# Fitting a Two-Helix Minibinder to ATP Synthase Subunit 4

The target is mitochondrial ATP synthase subunit 4 from the fungus Mycena rosella. The chosen site sets a mixed chemical problem: a greasy helical surface of alanines, leucines and phenylalanine lies beside a cluster of aromatic rings, and arginines and lysines surround both. A binder must bury oily side chains against the first two while coping with the positive charge around them. The 65-residue binder tries this with two helices joined by a loop.

Every structure and every verdict below is computed, not measured, so whether any of these designs really binds is unknown.

Target sequence: MGNAISTLQTSLIFGTLSLMPGNTSRYITLGLAFASLAIYAAHHYGPTQRLARLEDVITATEEIMEGAKLDCARDHMTLVERERRLLETKLAASKIQTQILEARDKTWEEYFQAIKEIMEKITECTKDVKGIQTATLLTIEAERQRKLSEGIKDSQDVFNAVVRSPTRHAQLPSRRSDAGRANFLQGSSSI

Starting binder, the first reference: DEDLEDLLDDDDDEDIEKFMKIMEAMHESPPAFTEFAEENGDSPEARAVATHVMESAIDIIQQFA

Predicted structure:
Amino acid sequence: MGNAISTLQTSLIFGTLSLMPGNTSRYITLGLAFASLAIYAAHHYGPTQRLARLEDVITATEEIMEGAKLDCARDHMTLVERERRLLETKLAASKIQTQILEARDKTWEEYFQAIKEIMEKITECTKDVKGIQTATLLTIEAERQRKLSEGIKDSQDVFNAVVRSPTRHAQLPSRRSDAGRANFLQGSSSI
Amino acid sequence: DEDLEDLLDDDDDEDIEKFMKIMEAMHESPPAFTEFAEENGDSPEARAVATHVMESAIDIIQQFA
């Protein structure tokens, strides 16, 4: 489709330039320069590129979600619900693609009105996906904090078991002389 | 809070506005080029070619953008 249009346009432009007087070729040259810049800019800011960026964010969020499932088993049902919401945004993105394709057959006035709404929908959908991504990253970080907190507590429990447990050293008076065998940290649970 | 939201919204809103301005400028281009050609005394054939080039570009944008 795009190659056929480009080829036809190139042939028309080249053939027209060959037939035109010098003043006319200046207008054709200016028109082509302006049109080329406008086509480039419209593609750069247009709905197709914006939808592609949305799909990239969705893919990145899926990868983060898969990592979260491995790291955050305790939050499994929360992650399953977020995965469902993410699938809903993928469906919305697909419906937006349909709207873009349908807009191609509209008159210019209808296209102009429809395309603004389409781009606003892409923006809203992108915001929703970024919200899911952020919430999932917060879930991952909360699990990391919980594991670290549990590790700190476990280390303290080992220390307390060694210090408070009656070992052979525990029979010594509780003076500051090398309060027992600090190297008895091993086997904290047996103490 | 509103600073983070403003940063995200500003980029997307600016892009939508830029796109809409480009589309409006392209829609106005065929008559503008025709008027420019008329002011320079150019032939009806030159005006028709300029109009055709700009209308073709609009069609490409609608299909491609």
């Amino acid at each position: 489709m795009g190659n056929a249009i480009s080829t036809l346009q190139t042939s028309l432009i080249f053939g027209t330039l060959s037939l035109m007087p010098g003043n006319t070729s200046r207008y054709i040259t200016l028109g082509l320069a302006f049109a080329s810049l406008a086509i480039y800019a419209a593609h750069h800011y247009g709905p197709t590129q914006r939808l592609a960026r949305l799909e990239d964010v969705i893919t990145a969020t899926e990868e983060i979600m898969e990592g979260a499932k491995l790291d955050c088993a305790r939050d499994h049902m929360t992650l399953v619900e977020r995965e469902r919401r993410l699938l809903e945004t993928k469906l919305a993105a697909s419906k937006i693609q349909t709207q873009i394709l349908e807009a191609r057959d509209k008159t210019w006035e209808e296209y102009f009105q429809a395309i603004k709404e389409i781009m606003e929908k892409i923006t809203e959908c992108t915001k929703d996906v970024k919200g899911i991504q952020t919430a999932t990253l917060l879930t991952i970080e909360a699990e990391r904090q919980r594991k670290l907190s549990e590790g700190i507590k476990d280390s303290q429990d080992v220390f307390n078991a060694v210090v408070r447990s009656p070992t052979r050293h525990a029979q010594l008076p509780s003076r500051r002389s090398d309060a027992g065998r600090a190297n008895f940290l091993q086997g904290s649970s047996s103490i | 809070d509103e600073d983070l939201e403003d940063l995200l919204d500003d980029d997307d809103d600016e892009d939508i506005e830029k796109f809409m301005k480009i589309m409006e400028a392209m829609h106005e281009s065929p008559p503008a080029f025709t008027e420019f050609a008329e002011e320079n005394g150019d032939s009806p054939e030159a005006r028709a070619v300029a109009t055709h080039v700009m209308e073709s570009a609009i069609d490409i944008i609608q299909q491609f953008a």

Each variant is compared with the reference, meaning the best design so far.

## Serine 29 to asparagine

Serine 29 sits towards the end of the binder's helix 1. What does a slightly larger polar side chain do there?

Result: the variant scores level with the reference, which stays as it is. Ser29 only grazes the target's Phe34, and Asn29 makes no lasting contact at all. With so little at stake here, either polar residue is probably tolerated.

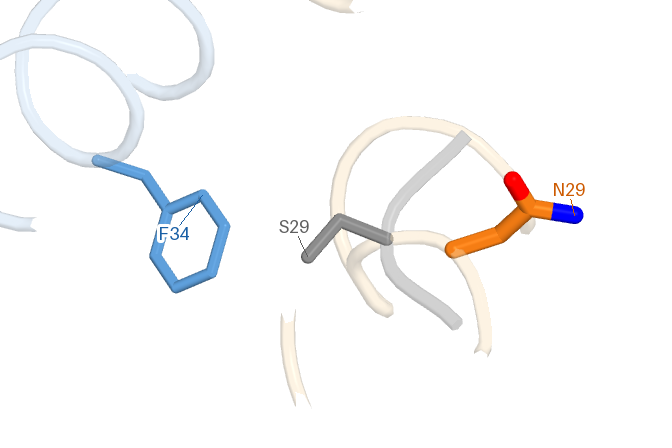
Serine 29 to asparagine near the target's Phe34, with the old side chain gray, the new one orange and the target's residues blue. These views use one predicted model apiece and draw its polar contacts as dashes; the discussion ignores those that don't recur across predictions.

## Phenylalanine 19 to aspartate

Phenylalanine 19 is in the middle of helix 1. Can a small, charged side chain take the place of its ring?

Result: the variant is predicted to bind far worse, and the reference is kept. Phe19 is buried among the target's Ala42, Tyr45, Gly46, Pro47, Ile115 and Met119. The model gives no reliable placement for Asp19, so its new contacts can't be read. The likely reason is that a negative charge is a poor substitute for an oily ring in a mostly nonpolar pocket.

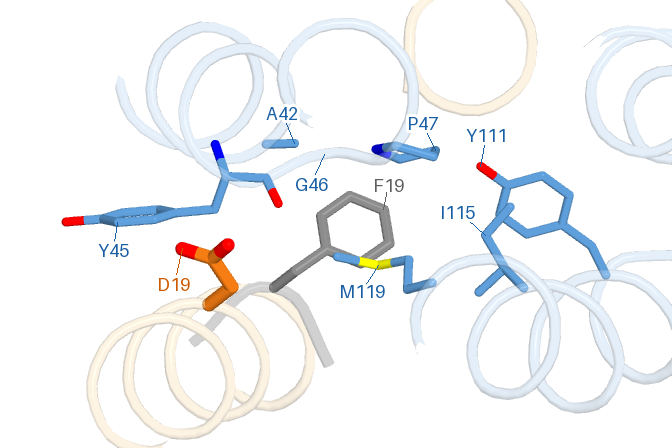
Phenylalanine 19 to aspartate, with the variant laid onto the earlier design's pose, near the target's Tyr45, Pro47, Ile115 and Met119.

## Isoleucine 22 to lysine, with isoleucine 61 to valine

Isoleucine 22 lies one helical turn after Phe19, and isoleucine 61 is near the end of helix 2. What happens when the first gains a charge and the second loses a little bulk?

Result: this pair comes out far behind in the prediction, so neither change is kept. In the reference, Ile22 packs against the target's Ala38, Ala41, Ala42 and Tyr45, while Ile61 covers Ile39 and Ala42. The variant's pose is too uncertain to show what replaces them. A lysine among alanines is a plausible culprit, but the pair can't be separated.

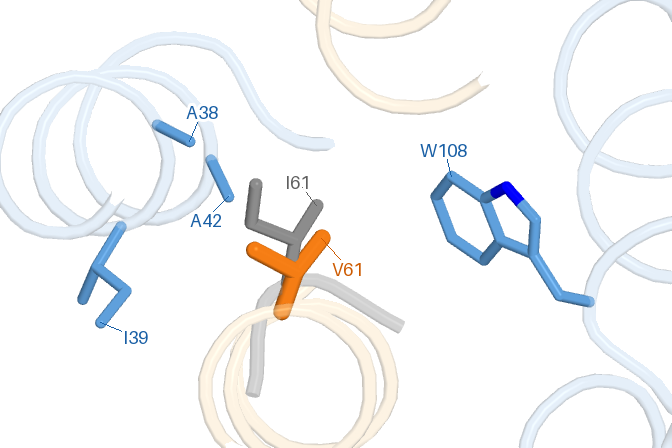
Isoleucine 61 to valine near the target's Ala38, Ile39, Ala42 and Trp108.

## Aspartate 42 to glutamate, with isoleucine 58 to valine

Aspartate 42 is in the loop between the helices, and isoleucine 58 is on helix 2. Do two conservative swaps matter?

Result: prediction puts the variant on a par with the reference, which doesn't change. Asp42 hydrogen-bonds to the target's Tyr27; Glu42 bonds to Ser25 instead and still packs against Tyr27. Val58 keeps the contact that Ile58 has with Trp108. Similar chemistry and preserved packing probably account for the tie.

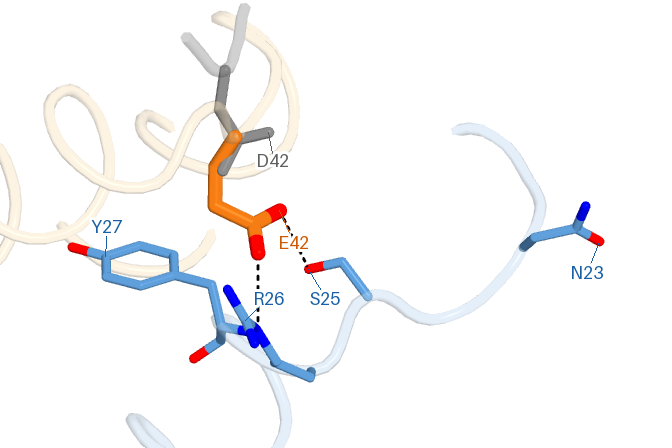
Aspartate 42 to glutamate near the target's Asn23, Ser25, Arg26 and Tyr27.

## Aspartate 15 to glutamate

Aspartate 15 is on helix 1, one turn before Phe19. Does the same charge on a longer side chain make a difference?

Result: the variant is predicted to bind better and becomes the new reference, carrying Glu15 forward. Asp15 forms a salt bridge with the target's Arg50 and packs on Tyr45. Glu15 keeps both contacts and adds a salt bridge with Arg53. The extra length plausibly lets one negative charge serve two arginines.

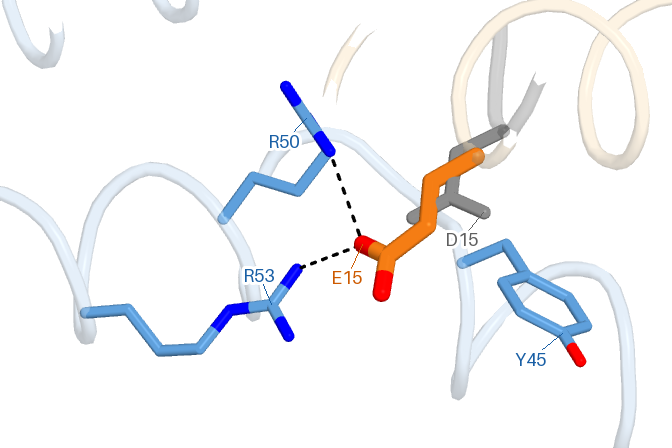
Aspartate 15 to glutamate near the target's Tyr45, Arg50 and Arg53.

## Glutamine 62 to lysine

Glutamine 62 is near the end of helix 2. Can a long, positively charged side chain stand in for a neutral polar one?

Result: the variant scores below the reference, so Gln62 stays. Its side chain hydrogen-bonds to the target's backbone at Ala103 and Lys106, and rests on Trp108 and Tyr111. Lys62 keeps the packing and the bond at Lys106 but loses the one at Ala103. It also brings positive charge to a stretch that already holds Arg104 and Lys106, which may add to the cost.

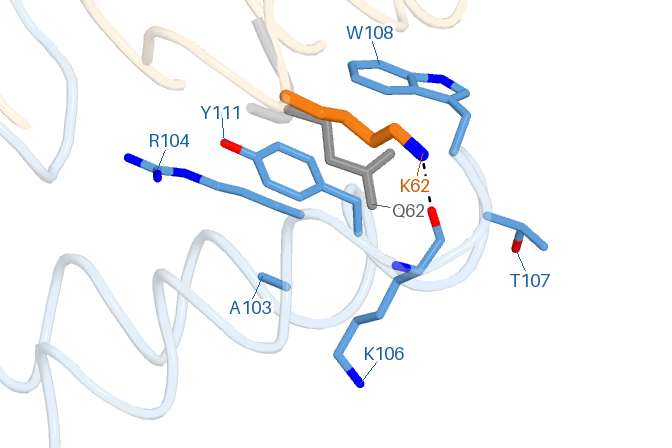
Glutamine 62 to lysine near the target's Ala103, Arg104, Lys106, Trp108 and Tyr111.

## Alanine 25 to leucine, with aspartate 42 to serine

Alanine 25 is on helix 1, and aspartate 42 is the loop residue met earlier. What do added bulk at one and a lost charge at the other do together?

Result: the two designs come out about even in the prediction, and the reference is retained. Leu25 touches the target's Phe34 as lightly as Ala25 does, so its extra bulk finds little to cover. Ser42 still packs on Tyr27, as Asp42 does, and the binder's Asn40 gains a backbone hydrogen bond to that same tyrosine.

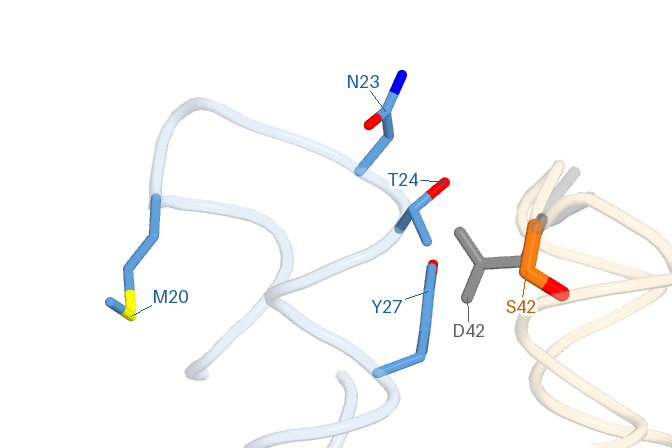
Aspartate 42 to serine near the target's Met20, Asn23, Thr24 and Tyr27.

## Alanine 65 to methionine

Alanine 65 is the binder's last residue. Does a long, oily side chain help at this end?

Result: the variant is predicted to bind worse, and Ala65 is kept. Met65 does reach further, packing on the target's Pro47 and Tyr111 as well as Ala42, and the backbone hydrogen bonds to Thr48 survive. Elsewhere, though, Ala57 and Ile60 lose contact with Ile39, and Ile61 loses Ala42. The larger side chain may gain its own contacts at its neighbors' expense.

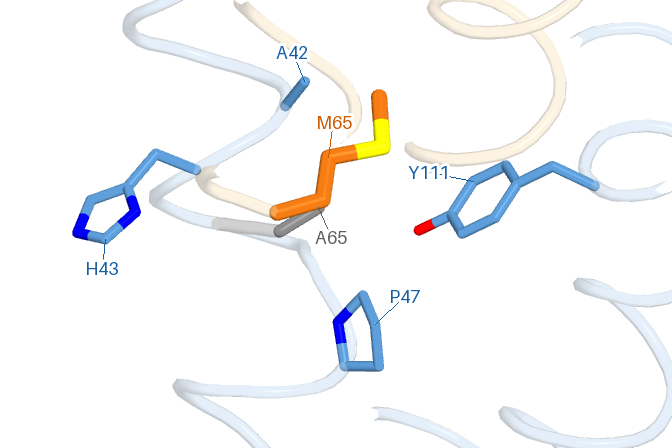
Alanine 65 to methionine near the target's Ala42, His43, Pro47 and Tyr111.

## Alanine 57 to proline, with phenylalanine 64 to asparagine

Alanine 57 is in helix 2, and phenylalanine 64 is next to the binder's end. Proline usually strains the middle of a helix, and asparagine gives up an aromatic ring. How does the pair fare?

Result: this variant comes out ahead in the prediction, so Pro57 and Asn64 both join the reference. Ala57 packs on the target's Ala35 and Ile39; Pro57 covers Phe34 and Ala35. Position 64 exchanges a backbone hydrogen bond to His43 for a faint touch on Ala42. These small shifts don't clearly explain the gain, and the pair doesn't show which change earns it.

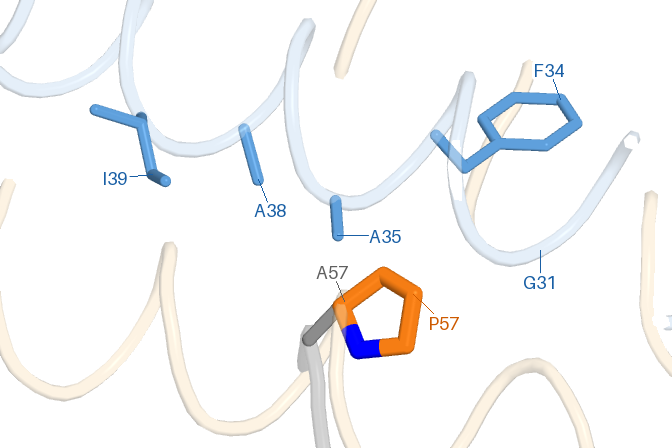
Alanine 57 to proline near the target's Gly31, Phe34, Ala35, Ala38 and Ile39.

## Leucine 4 to phenylalanine, with glutamine 62 to lysine

Leucine 4 is near the start of helix 1. Glutamine 62 is tried again as lysine, now beside Pro57 and Asn64. What does the combination do?

Result: the variant scores far below the reference, which stands. Neither Leu4 nor Phe4 has a steady contact with the target. Lys62 again loses the hydrogen bond to the backbone of Ala103, while keeping the one at Lys106 and the packing on Tyr111. That loss is the clearer lead, though this pair alone can't assign the blame.

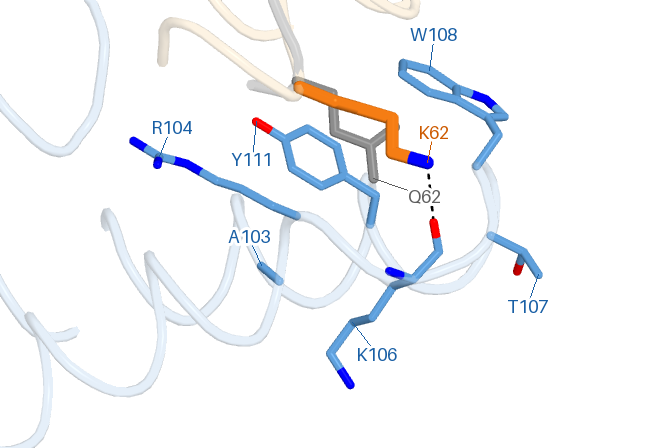
Glutamine 62 to lysine, from the paired variant, near the target's Ala103, Arg104, Lys106 and Tyr111.

## Glutamine 62 to lysine, alone on the current reference

The same lysine is now tested without the change at position 4. Does the outcome differ?

Result: prediction again places the variant far behind, and Gln62 remains. The contact at Ala103 is lost here too, so this single change is enough for a large drop. The binder's His27 also loses its hydrogen bond to Glu109. As before, an added positive charge near Arg104 and Lys106 is a reasonable explanation.

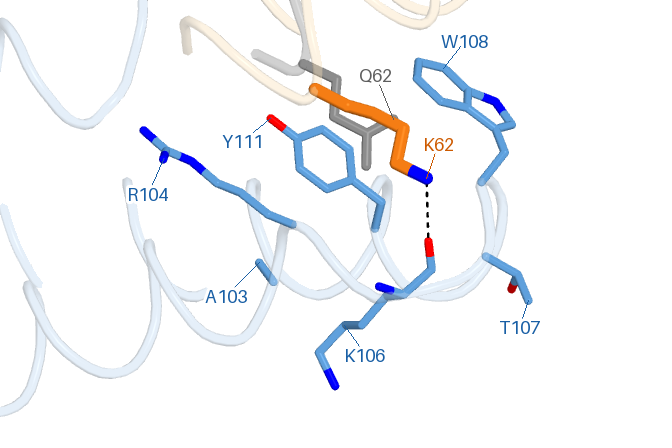
Glutamine 62 to lysine as a single change, near the target's Ala103, Arg104, Lys106 and Tyr111.

## Proline 57 to lysine

Proline 57 now sits in helix 2. Will a long, flexible, charged residue serve as well?

Result: the variant is predicted to bind far worse, and Pro57 is retained. Pro57 packs on the target's Phe34 and Ala35, whereas Lys57 lies against Trp108. The whole pose shifts, and the binder's Met23 loses Trp108 and Tyr111. A charged chain probably suits this oily surface poorly.

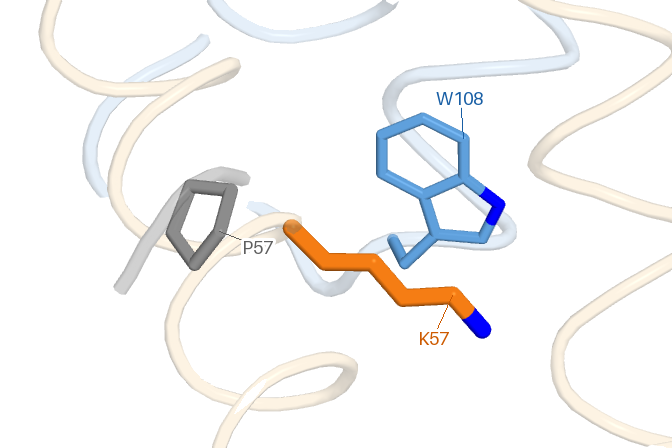
Proline 57 to lysine near the target's Trp108, with the old binder laid onto the new pose.

## Asparagine 40 to arginine, with glutamine 63 to glutamate

Asparagine 40 is at the end of helix 1, and glutamine 63 is near the end of helix 2. What if one gains a positive charge and the other a negative one?

Result: the pair falls far below the reference in the prediction, and neither change is adopted. Arg40 gains a hydrogen bond to the target's Asn23 but comes close to Arg26, a like charge. Glu63 keeps its backbone hydrogen bond to Arg104 but loses the bond from its side chain to that residue's backbone. Either could contribute; the pair can't say which.

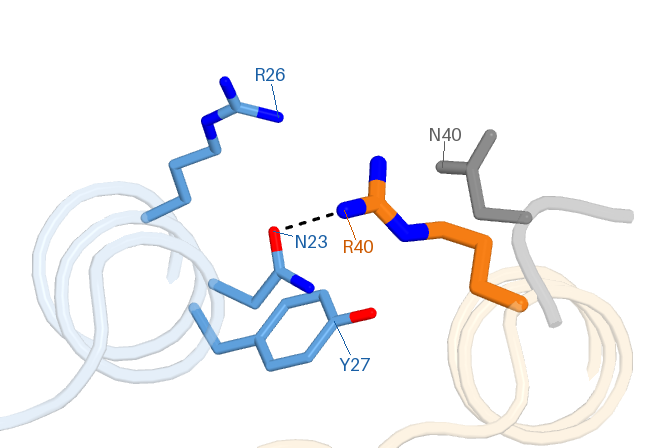
Asparagine 40 to arginine near the target's Asn23, Arg26 and Tyr27.

## Phenylalanine 36 to tyrosine, with isoleucine 61 to phenylalanine

Phenylalanine 36 is late in helix 1, and isoleucine 61 is near the end of helix 2. Do an added hydroxyl and a larger ring improve the fit?

Result: the variant is predicted to bind far worse, leaving the reference in place. Tyr36 still packs on the target's Tyr27. Phe61 touches more than Ile61 does, adding Ala41, Ala42 and Tyr111 to Ala38 and Trp108. Meanwhile the binder's Phe19 loses Ala41, and Ile22 loses Leu37. Crowding by the larger ring is possible, but the changes come together.

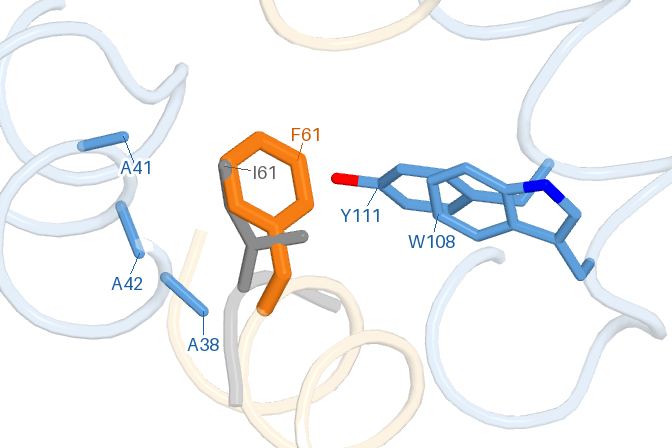
Isoleucine 61 to phenylalanine near the target's Ala38, Ala41, Ala42, Trp108 and Tyr111.

## Leucine 4 to phenylalanine

Finally, the change at position 4 is made alone. Does it matter by itself?

Result: the variant is level with the reference in the prediction, so Leu4 stays. Neither side chain holds a steady contact with the target, which fits the lack of effect.

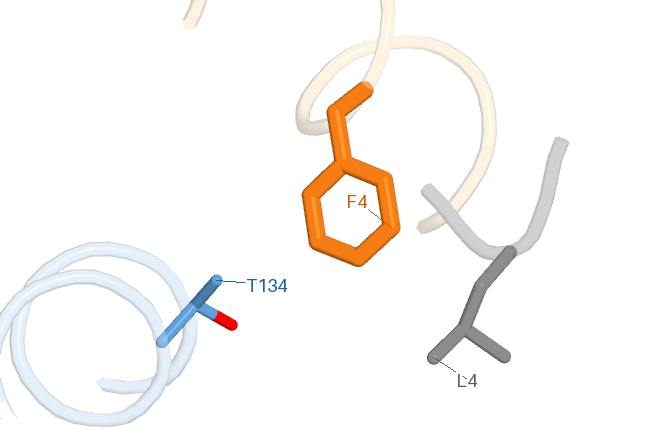
Leucine 4 to phenylalanine near the target's Thr134, with the old binder laid onto the new pose.

## The best design

The overall best is the reference as it now stands: the starting binder with Glu15, Pro57 and Asn64. It is predicted to bind far better than the start.

Final binder: DEDLEDLLDDDDDEEIEKFMKIMEAMHESPPAFTEFAEENGDSPEARAVATHVMESPIDIIQQNA

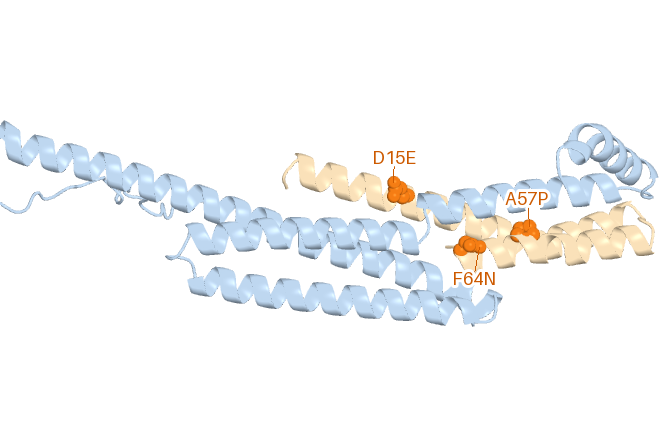
The whole final complex, with the target pale blue, the binder pale orange and the side chains that differ from the start shown as orange spheres.

## What this target wants from a binder

The predictions favor an oily core on helix 1. Phe19 should stay large and nonpolar, since aspartate there is costly. Ile22 sits in similar surroundings, and the case against lysine is reasonable but rests on a paired variant.

Next to that core, the target's arginines favor a negative charge with enough reach: glutamate at position 15 meets both Arg50 and Arg53, and it is the one gain that a single change isolates.

On helix 2, position 62 favors neutral, polar glutamine, which holds the target's backbone at Ala103 and Lys106; lysine falls behind each time. Position 57 favors compact, nonpolar proline over lysine, although proline's gain over alanine arrives together with Asn64. Position 61 seems to suit isoleucine, but both alternatives, valine and phenylalanine, are tested only in pairs. At position 65, small alanine is preferred to methionine.

Positions 4 and 29 are forgiving, and the loop's position 42 seems to be as well, so they offer little to gain from similar swaps. Above all, avoid adding positive charge near the target's own basic residues or on its oily surface, and don't assume that a bigger side chain with more contacts makes a better binder.